# Antibody side chains at the surface of a phage helix-turn-helix protein

The target is a helix-turn-helix DNA binding domain protein from Caudoviricetes, the tailed phages.

Target sequence: MPMPTEPDDVQQSVDQFIDRCNRSALDHPDDIRFAEIPDVHVDGLHELAAKIYAMGWSDGALNVQNRVSRQRNRRRDREIAEQTEVTEAHRSLAEQGRTV

Starting antibody, heavy then light variable domain, each numbered sequentially: VH: QVQLQQSDAELVKPGASVKISCKASGYTFTLYVMHWAKQKPEQGLEWIGYIYPSDGDTKYNEKFKGKATLTADKSSSTAYMQLNSLTSEDSAVYFCKRNGFKHWGQGTTLTVSS VL: DIQMTQSPASLSVSVGETVTITCRASENINNKLAWYQQKQGKSPQLLVYAASNLEDGVPSRFSGSGSGTQYSLKINSLQSEDFGSYYCQHDNYSSLTFGGGTRLEIK

Here is the predicted structure of the unmutated complex.
């Protein structure tokens, strides 16, 4: 399953972060602690955000897959245990020969 | 790559208004200020002002308050400068320039002649 | 407002000579200065940014130096294609200030 591309809400969050940084730089032009995000880094920030999103998406898919597998295994184990109880009950009744 | 494409040269009469455009491509238009500058023939460069397209905030050189009005259209990635009440002193080449050092428009020549 | 004083206003030199153009700022500008070359009828073209960093593609005969209030552009071994106008520019992010320019003519 191909990894998802950067969703619109993630893209918007990255742009909003850049906007806040660039707004702060404009408001504080003499303060070296406030600098714009140079445009050469914008694509890199979007690429990083897309990678982080894909990692989280992949981890989530694995967790769902593991949960489904565990649920399927527990159901199968219960079915085997129930059949074993029925078989043992039938054997116990036959051994006792009980006819009141 | 970053490109700034300005509108064509204008020949206008005194008293008129003109609106010069600067269409941006190759970067996120809304996130970086756009400066405008004036250069009279055989003279130096003079800063007019800027617009920050994200919120429309502007700042003007005092000399150009009332003369120039800066606007931006986010949907077309285009900055505009309107010049009012034109006189021969407004005849010049006008440049848009994105913040930073490198990217200038090609210039728009304005000639104000009776 | 910061003023930029650029000198000389014009200079006539021969191919092969070394040229130095200076800009003096009215206050410390912390290397926030660029040098541009402008050919007649064209937009300015970046040569040096942040006082001393040569823009990619600009010949190594160009160099920038300086700090504080004094900045220089040096052209070693001048070539015929180097004629034109040169400008320094201070960029305070929220405003721009240009030097008055230097016209470089080939003798």
């Amino acid at each position: 399953m191909p990894m998802p591309t950067e969703p619109d809400d993630v893209q918007q969050s990255v742009d909003q972060f850049i906007d806040r940084c660039n707004r702060s730089a404009l408001d504080h032009p003499d303060d070296i602690r406030f600098a714009e995000i140079p445009d050469v880094h914008v694509d890199g920030l979007h690429e990083l955000a897309a990678k982080i999103y894909a990692m989280g998406w992949s981890d989530g898919a694995l967790n769902v897959q593991n949960r489904v597998s565990r649920q399927r295994n527990r159901r199968r184990d219960r079915e085997i245990a129930e059949q074993t109880e029925v078989t043992e009950a039938h054997r116990s009744l036959a051994e006792q020969g009980r006819t009141v | 790559q970053v490109q700034l494409q300005q509108s064509d040269a204008e020949l206008v009469k005194p008293g008129a208004s003109v609106k010069i455009s600067c269409k941006a491509s190759g970067y996120t238009f809304t996130l970086y200020v756009m400066h405008w500058a004036k250069q009279k023939p055989e003279q130096g460069l003079e800063w007019i002002g800027y617009i920050y397209p994200s919120d429309g905030d502007t700042k003007y050189n005092e000399k150009f308050k009332g003369k120039a009005t800066l606007t931006a259209d986010k949907s077309s990635s285009t900055a505009y400068m309107q010049l009012n009440s034109l006189t021969s002193e407004d005849s010049a080449v006008y440049f848009c320039k994105r913040n930073g050092f490198k990217h200038w428009g090609q210039g728009t020549t304005l000639t104000v002649s009776s | 407002d910061i003023q930029m004083t650029q000198s000389p206003a014009s200079l006539s030199v021969s191919v092969g000579e070394t040229v130095t153009i200076t800009c003096r700022a009215s206050e410390n500008i912390n290397n926030k200065l660029a040098w541009y070359q402008q050919k007649q009828g064209k937009s300015p073209q970046l040569l040096v940014y942040a006082a001393s960093n040569l823009e990619d593609g600009v010949p190594s005969r160009f160099s920038g130096s300086g700090s504080g209030t004094q900045y220089s552009l040096k052209i070693n071994s001048l070539q015929s294609e180097d004629f034109g106008s040169y400008y320094c520019q201070h960029d305070n992010y929220s405003s721009l200030t240009f030097g008055g320019g230097t016209r470089l003519e080939i003798k």

No antibody described here has been made or assayed; the structures and the binding effects alike are computed predictions.

## Light CDR3, position 95

The first variant carries one mutation, light Ser95Pro. Ser95 sits in CDR3 of the light chain and has no steady contact with the target. The mutation is predicted to be strongly damaging, so the starting antibody remains the running best. The model does not settle on a binding pose for Pro95, and since Ser95 touches nothing, the contacts do not explain the loss.

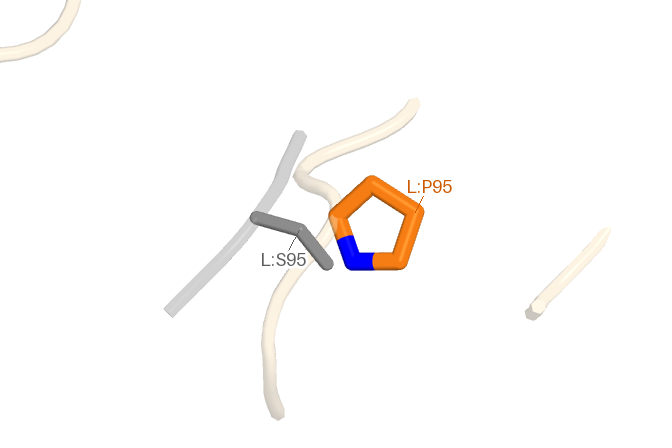
Close-up of light Ser95Pro, with the old side chain in gray, the new one in orange and the target in blue; no target residue is close enough to be drawn. These views use one predicted model apiece and draw its polar contacts as dashes; some don't hold up in repeat predictions, and the text doesn't count them.

## Heavy CDR1 and the target's acidic residues

The next variant combines heavy Leu31His, Tyr32Arg and Val33Ala with light Asn92Tyr. In the running best, heavy Leu31 packs against target Ile18 and Asp19, and its backbone hydrogen-bonds to Asn22. Heavy Tyr32 lies against Glu36, Asp39 and Val42 and hydrogen-bonds to the backbone of Ile37 and Asp39. Val33 rests on Leu26, while light Asn92 only grazes Pro29 and Asp30.

Predicted affinity is higher, and all four mutations are carried forward. His31 keeps its neighbors and adds a hydrogen bond to the backbone of Asp15. Arg32 forms salt bridges with Glu36 and Asp39, Ala33 stays on Leu26, and light Tyr92 now packs on Asp30. A positive charge facing two acids probably helps, but this variant cannot divide the credit among the four.

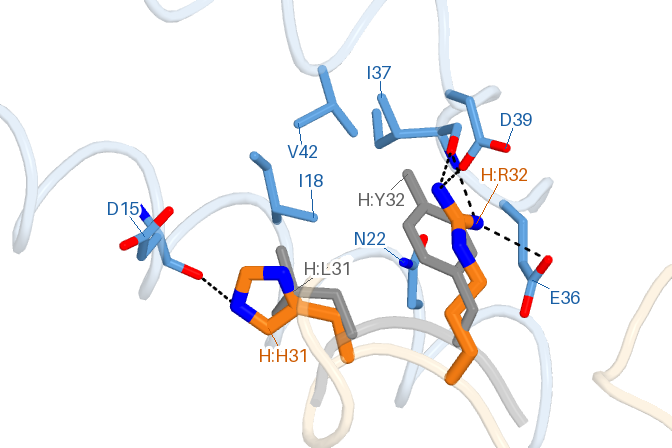
Close-up of heavy Tyr32Arg and Leu31His, with target Asp15, Ile18, Asn22, Glu36, Ile37, Asp39 and Val42.

## Heavy CDR2 around Leu26 and Arg23

This variant brings together heavy Tyr50Gly, Asp55Tyr and Asn99Arg with light Tyr93Arg. Heavy Tyr50 packs on target Leu26, Asp55 pairs with Arg23 in a salt bridge, and Asn99 hydrogen-bonds to Glu36. Light Tyr93 has only marginal contact with Pro29 and Asp30. The modelled interaction gets much weaker, and the running best is unchanged. No reliable new contacts can be read from the model. One likely contributor is glycine at 50, which has no side chain to cover Leu26.

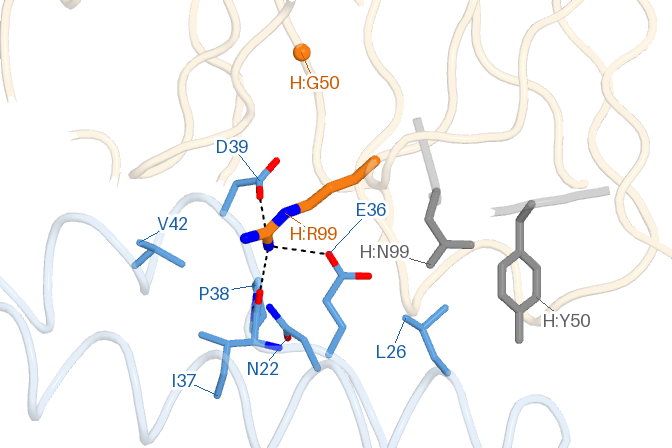
Close-up of heavy Asn99Arg and Tyr50Gly, with target Asn22, Leu26, Glu36, Ile37, Pro38, Asp39 and Val42.

Next come heavy Tyr50Arg and Tyr52Phe with light Asn30Ala. Tyr50 again covers Leu26. Tyr52 packs on Arg23 and Leu26 and hydrogen-bonds to Asp19, both side chain and backbone; light Asn30 scarcely meets Ile32. A large predicted loss follows, and none of the three is kept. The predicted complex is too uncertain to show what replaces those contacts. Phe52 keeps the aromatic ring but cannot hydrogen-bond through its side chain, which may be part of the cost.

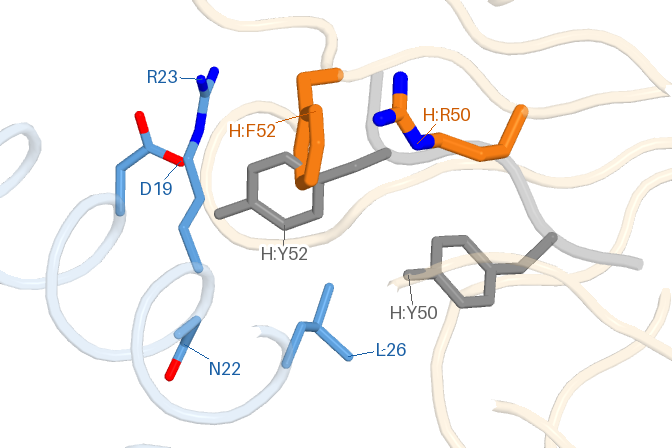
Close-up of heavy Tyr52Phe and Tyr50Arg, with target Asp19, Asn22, Arg23 and Leu26.

Another variant joins heavy His31Thr and Tyr50Glu to light Ser94Tyr. His31 packs on Asp15, Ile18 and Asp19 and hydrogen-bonds to the backbone of Asp15, while its own backbone bonds to Asn22. Tyr50 packs on Leu26, and light Ser94 hydrogen-bonds to the backbone of that same leucine. Together the mutations are expected to reduce affinity sharply, so the running best stands. The model again lacks a dependable pose. Glu50 would set a negative charge against a greasy leucine, a plausible though unisolated reason.

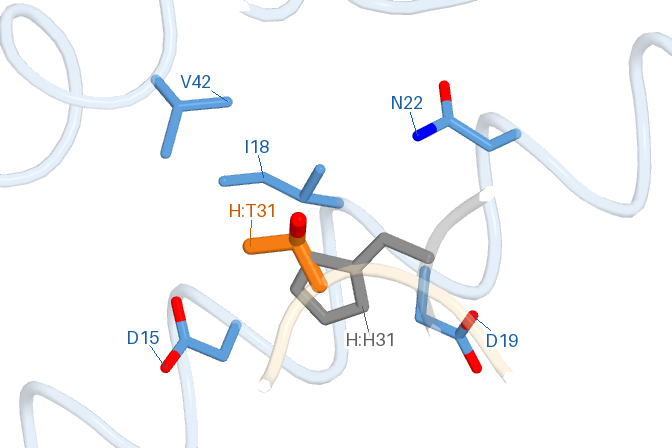
Close-up of heavy His31Thr, with target Asp15, Ile18, Asp19, Asn22 and Val42.

Four heavy-chain mutations follow: His31Ser, Tyr50Trp, Tyr52Lys and Asp57Asn. His31 lies by Asp15, Ile18 and Asp19, Tyr50 on Leu26, and Tyr52 between Arg23, Leu26 and Asp19. Asp57 packs on Arg23 and forms a salt bridge with it. Predicted affinity is far lower, and the set is dropped. With no trustworthy placement, the new contacts stay unknown. Lys52 and Asn57 both make the surroundings of the positively charged Arg23 less negative, which probably hurts.

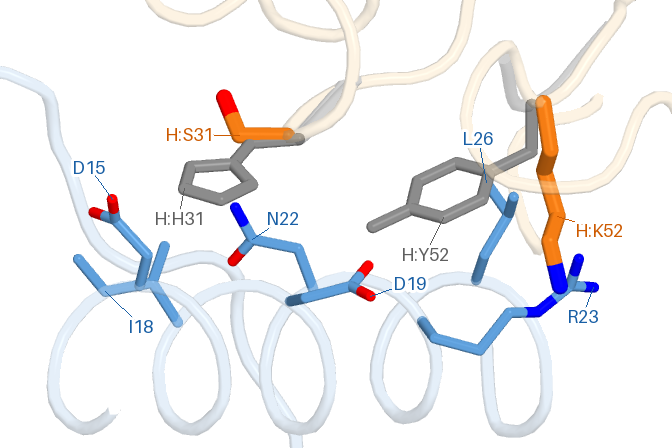
Close-up of heavy Tyr52Lys and His31Ser, the variant laid onto the earlier design's pose, with target Asp15, Ile18, Asp19, Asn22, Arg23 and Leu26.

The following variant has heavy His31Tyr, Tyr52Gln and Asp55Glu plus light Ser94Ala. The residues replaced are His31 beside Asp15 and Ile18, Tyr52 on Arg23 and Leu26, Asp55 in its salt bridge with Arg23, and light Ser94 bonded to the backbone of Leu26. The combination is predicted to be severely damaging, and the running best holds. How the variant would sit on the target is unclear. Gln52 is polar but lacks the aromatic ring that packs on Arg23 and Leu26, a possible factor.

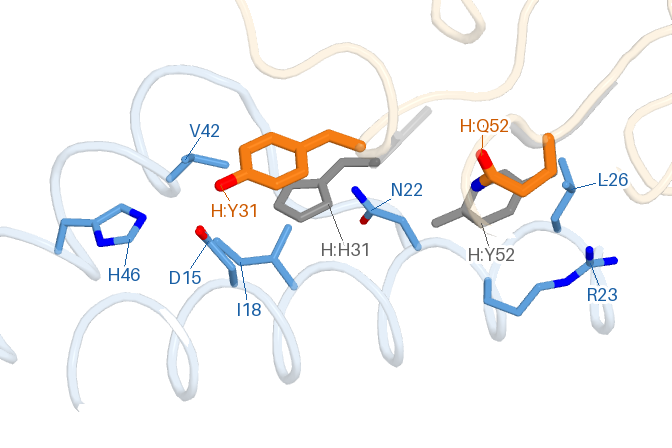
Close-up of heavy His31Tyr and Tyr52Gln, the variant laid onto the earlier design's pose, with target Asp15, Ile18, Asn22, Arg23, Leu26, Val42 and His46.

## Light CDR3 near Pro29 and Asp30

Here heavy Asn99Tyr accompanies light Tyr93Arg and Ser94Tyr. Heavy Asn99 hydrogen-bonds to Glu36, light Tyr93 brushes Pro29 and Asp30, and light Ser94 bonds to the backbone of Leu26. The model expects a large loss of affinity, so all three are left behind. Yet the new contacts look respectable: Tyr99 packs on Glu36, Arg93 forms a salt bridge with Asp30, and light Tyr94 reaches Ala25, Leu26 and Glu36. Heavy Ala33 does lose its packing on Leu26, but the contacts do not account for so large a drop.

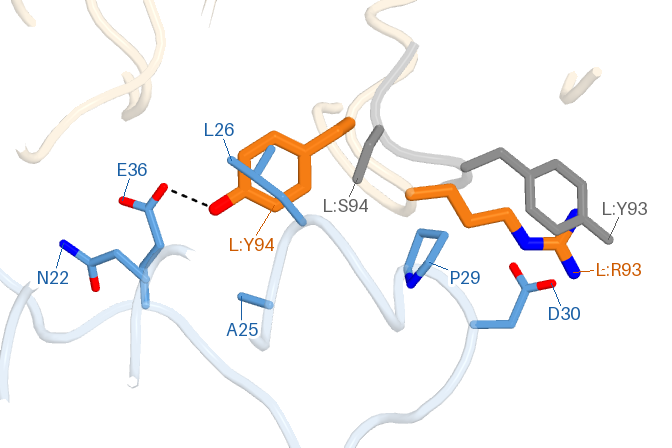
Close-up of light Ser94Tyr and Tyr93Arg, with target Asn22, Ala25, Leu26, Pro29, Asp30 and Glu36.

## Heavy CDR1 again, positions 31 and 32

A further variant pairs heavy Arg32Ser and Asp55Ser with light Tyr93Trp and Ser94Ala. Arg32 holds salt bridges with Glu36 and Asp39 and a hydrogen bond to the backbone of Ile37; Asp55 does the same kind of ionic work with Arg23. Light Tyr93 has little contact, and light Ser94 bonds to the backbone of Leu26. The modelled interaction becomes much weaker, leaving the running best in place. No firm pose emerges. The two serines remove charges that face opposite charges on the target, which likely contributes.

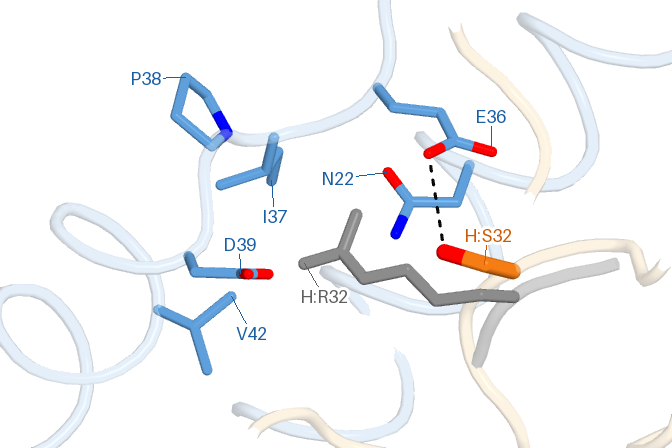
Close-up of heavy Arg32Ser, with target Asn22, Glu36, Ile37, Pro38, Asp39 and Val42.

Next, heavy His31Asp, Arg32Lys and Tyr52Phe are combined with light Ser94Ala. His31 neighbors Asp15 and Asp19, Arg32 pairs with Glu36 and Asp39, Tyr52 hydrogen-bonds to Asp19, and light Ser94 to the backbone of Leu26. A steep predicted loss results, and nothing is carried forward. The model cannot place the variant with confidence. Asp31 would bring a negative charge close to two target acids, and repulsion there is a reasonable suspicion.

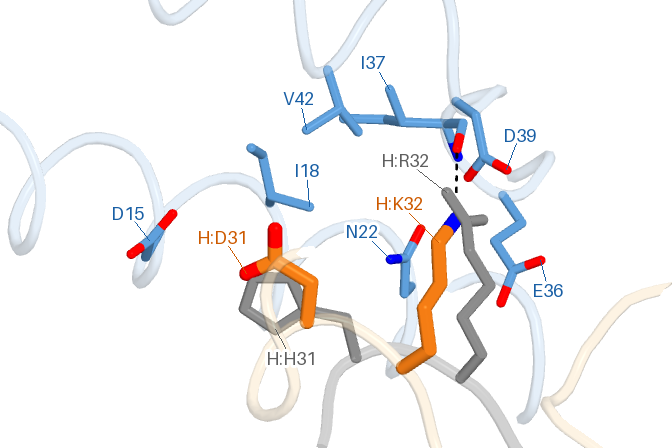
Close-up of heavy Arg32Lys and His31Asp, with target Asp15, Ile18, Asn22, Glu36, Ile37, Asp39 and Val42.

## Light CDR3 by Leu26, heavy CDR2 by Arg23

Heavy Phe29Ile, light Ser94Ala and light Leu96Tyr make up the next variant. Neither heavy Phe29 nor light Leu96 has a steady target contact, while light Ser94 hydrogen-bonds to the backbone of Leu26. The set is predicted to be advantageous, and all three mutations join the running best. Ile29 and Ala94 make no steady contact, and Tyr96 just reaches Leu26. Elsewhere, heavy His31 now hydrogen-bonds to the side chain of Asp15 and packs on Val42, and heavy Ser54 gains a hydrogen bond to Arg23. These indirect shifts may explain the gain, but no single mutation can claim it.

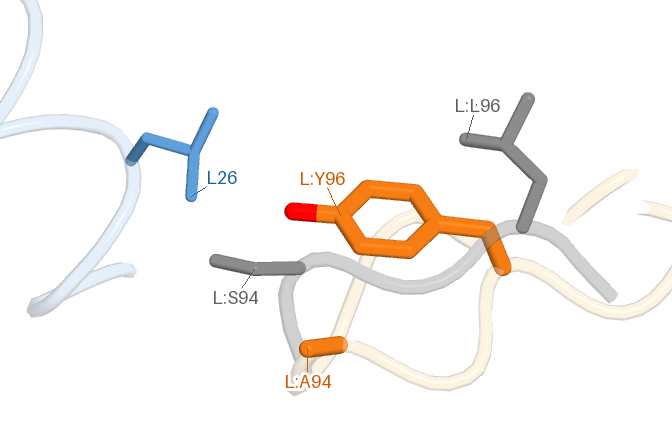
Close-up of light Ser94Ala and Leu96Tyr, the old binder laid onto the new pose, with target Leu26.

Now four heavy-chain mutations change together: Thr28Val, Tyr52Ala, Ser54Asp and Asp55Glu. Thr28 hardly meets Asp15, Tyr52 packs on Arg23, Ser54 hydrogen-bonds to Asp19 and Arg23, and Asp55 forms a salt bridge with Arg23. They are expected to reduce affinity greatly, and the running best is kept. The contacts cannot be read reliably. Ala52 gives up the aromatic surface resting on Arg23, one probable part of the loss.

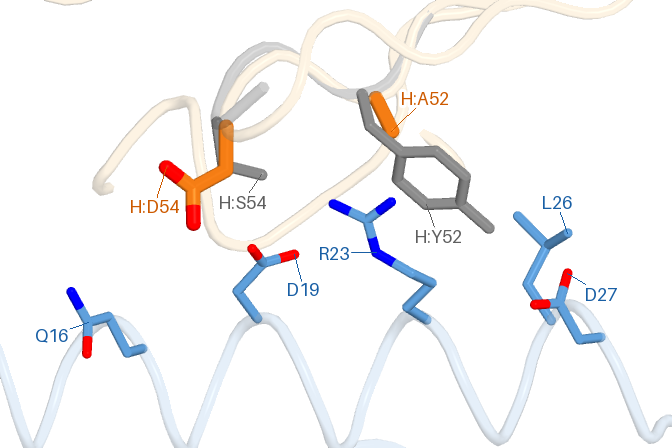
Close-up of heavy Tyr52Ala and Ser54Asp, the variant laid onto the earlier design's pose, with target Gln16, Asp19, Arg23, Leu26 and Asp27.

Light Ser95Pro returns, alone, in the current background. Ser95 still has no steady target contact, but its neighbors are now Ala94 and Tyr96. This time the mutation brings a predicted gain, and Pro95 is carried forward. It makes no steady contact either. Proline is rigid, so it may favor a loop shape that suits these neighbors but not the original ones; the contacts alone do not settle this.

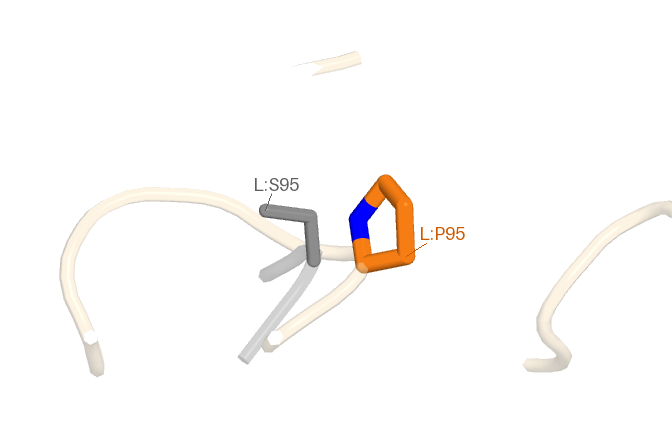
Close-up of light Ser95Pro in the newer background; no target residue is close enough to be drawn.

The next variant contains heavy Tyr52His and Asp57Tyr with light Tyr93Glu. Tyr52 now packs on Arg23 and Leu26 and hydrogen-bonds to Asp27, while Asp57 only skims Arg23. Light Tyr93 packs on Pro29 and hydrogen-bonds to Asp30. Predicted affinity falls a long way, so the running best is retained. The binding pose is again unresolved. Glu93 would place a negative charge beside Asp30, which is probably unfavorable.

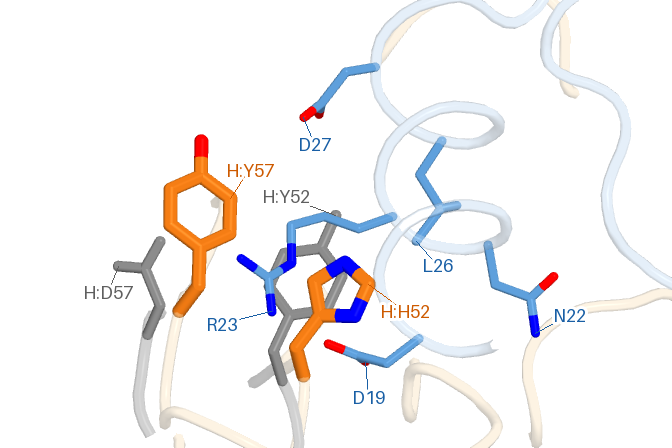
Close-up of heavy Tyr52His and Asp57Tyr, with target Asp19, Asn22, Arg23, Leu26 and Asp27.

## Heavy position 32 on its own

Heavy Arg32Tyr is tested alone. Arg32 forms salt bridges with Glu36 and Asp39, and its side chain hydrogen-bonds to the backbone of Ile37. The mutation is predicted to be strongly damaging, and Arg32 stays. Tyr32 still packs on Glu36 and hydrogen-bonds to Asp39 and to the backbone of Ile37, so the likely cost is the lost positive charge between two acids.

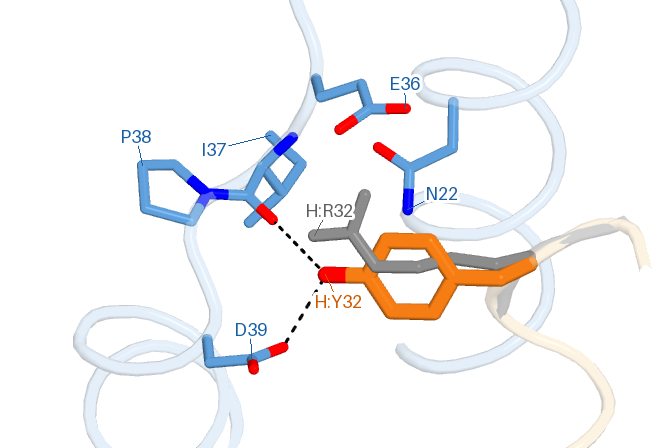
Close-up of heavy Arg32Tyr, with target Asn22, Glu36, Ile37, Pro38 and Asp39.

## The resulting design

The overall best is the running best that gained light Pro95. It carries heavy Phe29Ile, Leu31His, Tyr32Arg and Val33Ala, and light Asn92Tyr, Ser94Ala, Ser95Pro and Leu96Tyr. Its predicted affinity is far higher than that of the starting antibody, and its modelled interface is confident.

Final antibody, heavy then light variable domain: VH: QVQLQQSDAELVKPGASVKISCKASGYTITHRAMHWAKQKPEQGLEWIGYIYPSDGDTKYNEKFKGKATLTADKSSSTAYMQLNSLTSEDSAVYFCKRNGFKHWGQGTTLTVSS VL: DIQMTQSPASLSVSVGETVTITCRASENINNKLAWYQQKQGKSPQLLVYAASNLEDGVPSRFSGSGSGTQYSLKINSLQSEDFGSYYCQHDYYAPYTFGGGTRLEIK

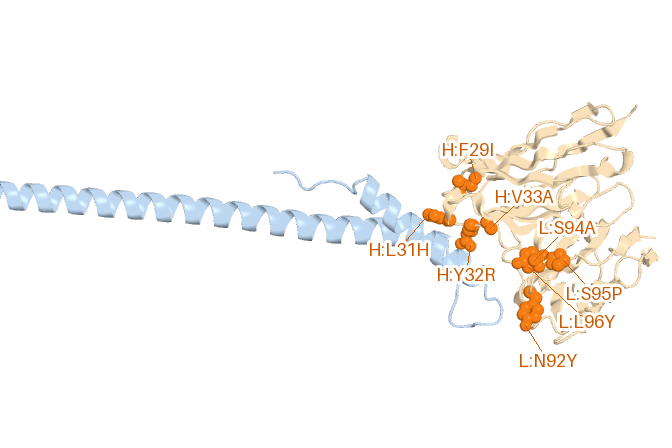
The whole final complex, with the target in pale blue, the antibody in pale orange and the side chains that differ from the start as orange spheres.

## What this target wants from a binder

The clearest preference is at heavy 32, facing Glu36 and Asp39. The predictions favor arginine, and changing it alone to tyrosine costs a great deal. Lysine fails only in company, so it is not excluded.

Beside Asp15 and Ile18, the predictions favor histidine at heavy 31. Threonine, serine, tyrosine and aspartate all appear in losing variants, though never alone; an added acid here is the easiest to distrust.

Around Leu26 and Arg23, they favor tyrosine at heavy 50 and 52, with serine at 54 and aspartate at 55. Every variant that changes any of these loses heavily, but always with other mutations present, so the importance of each position is uncertain. Asparagine at heavy 99 supplies a hydrogen bond to Glu36, and both variants replacing it also fail in company.

On the light chain, tyrosines at 92 and 93 and Lys32 meet Pro29 or Asp30, where an extra acid looks unwise. Positions 94 to 96 touch little, yet matter as a group: Pro95 is predicted to help only once the surrounding sequence has changed. A mutation that fails in one background can merit another trial in a later one.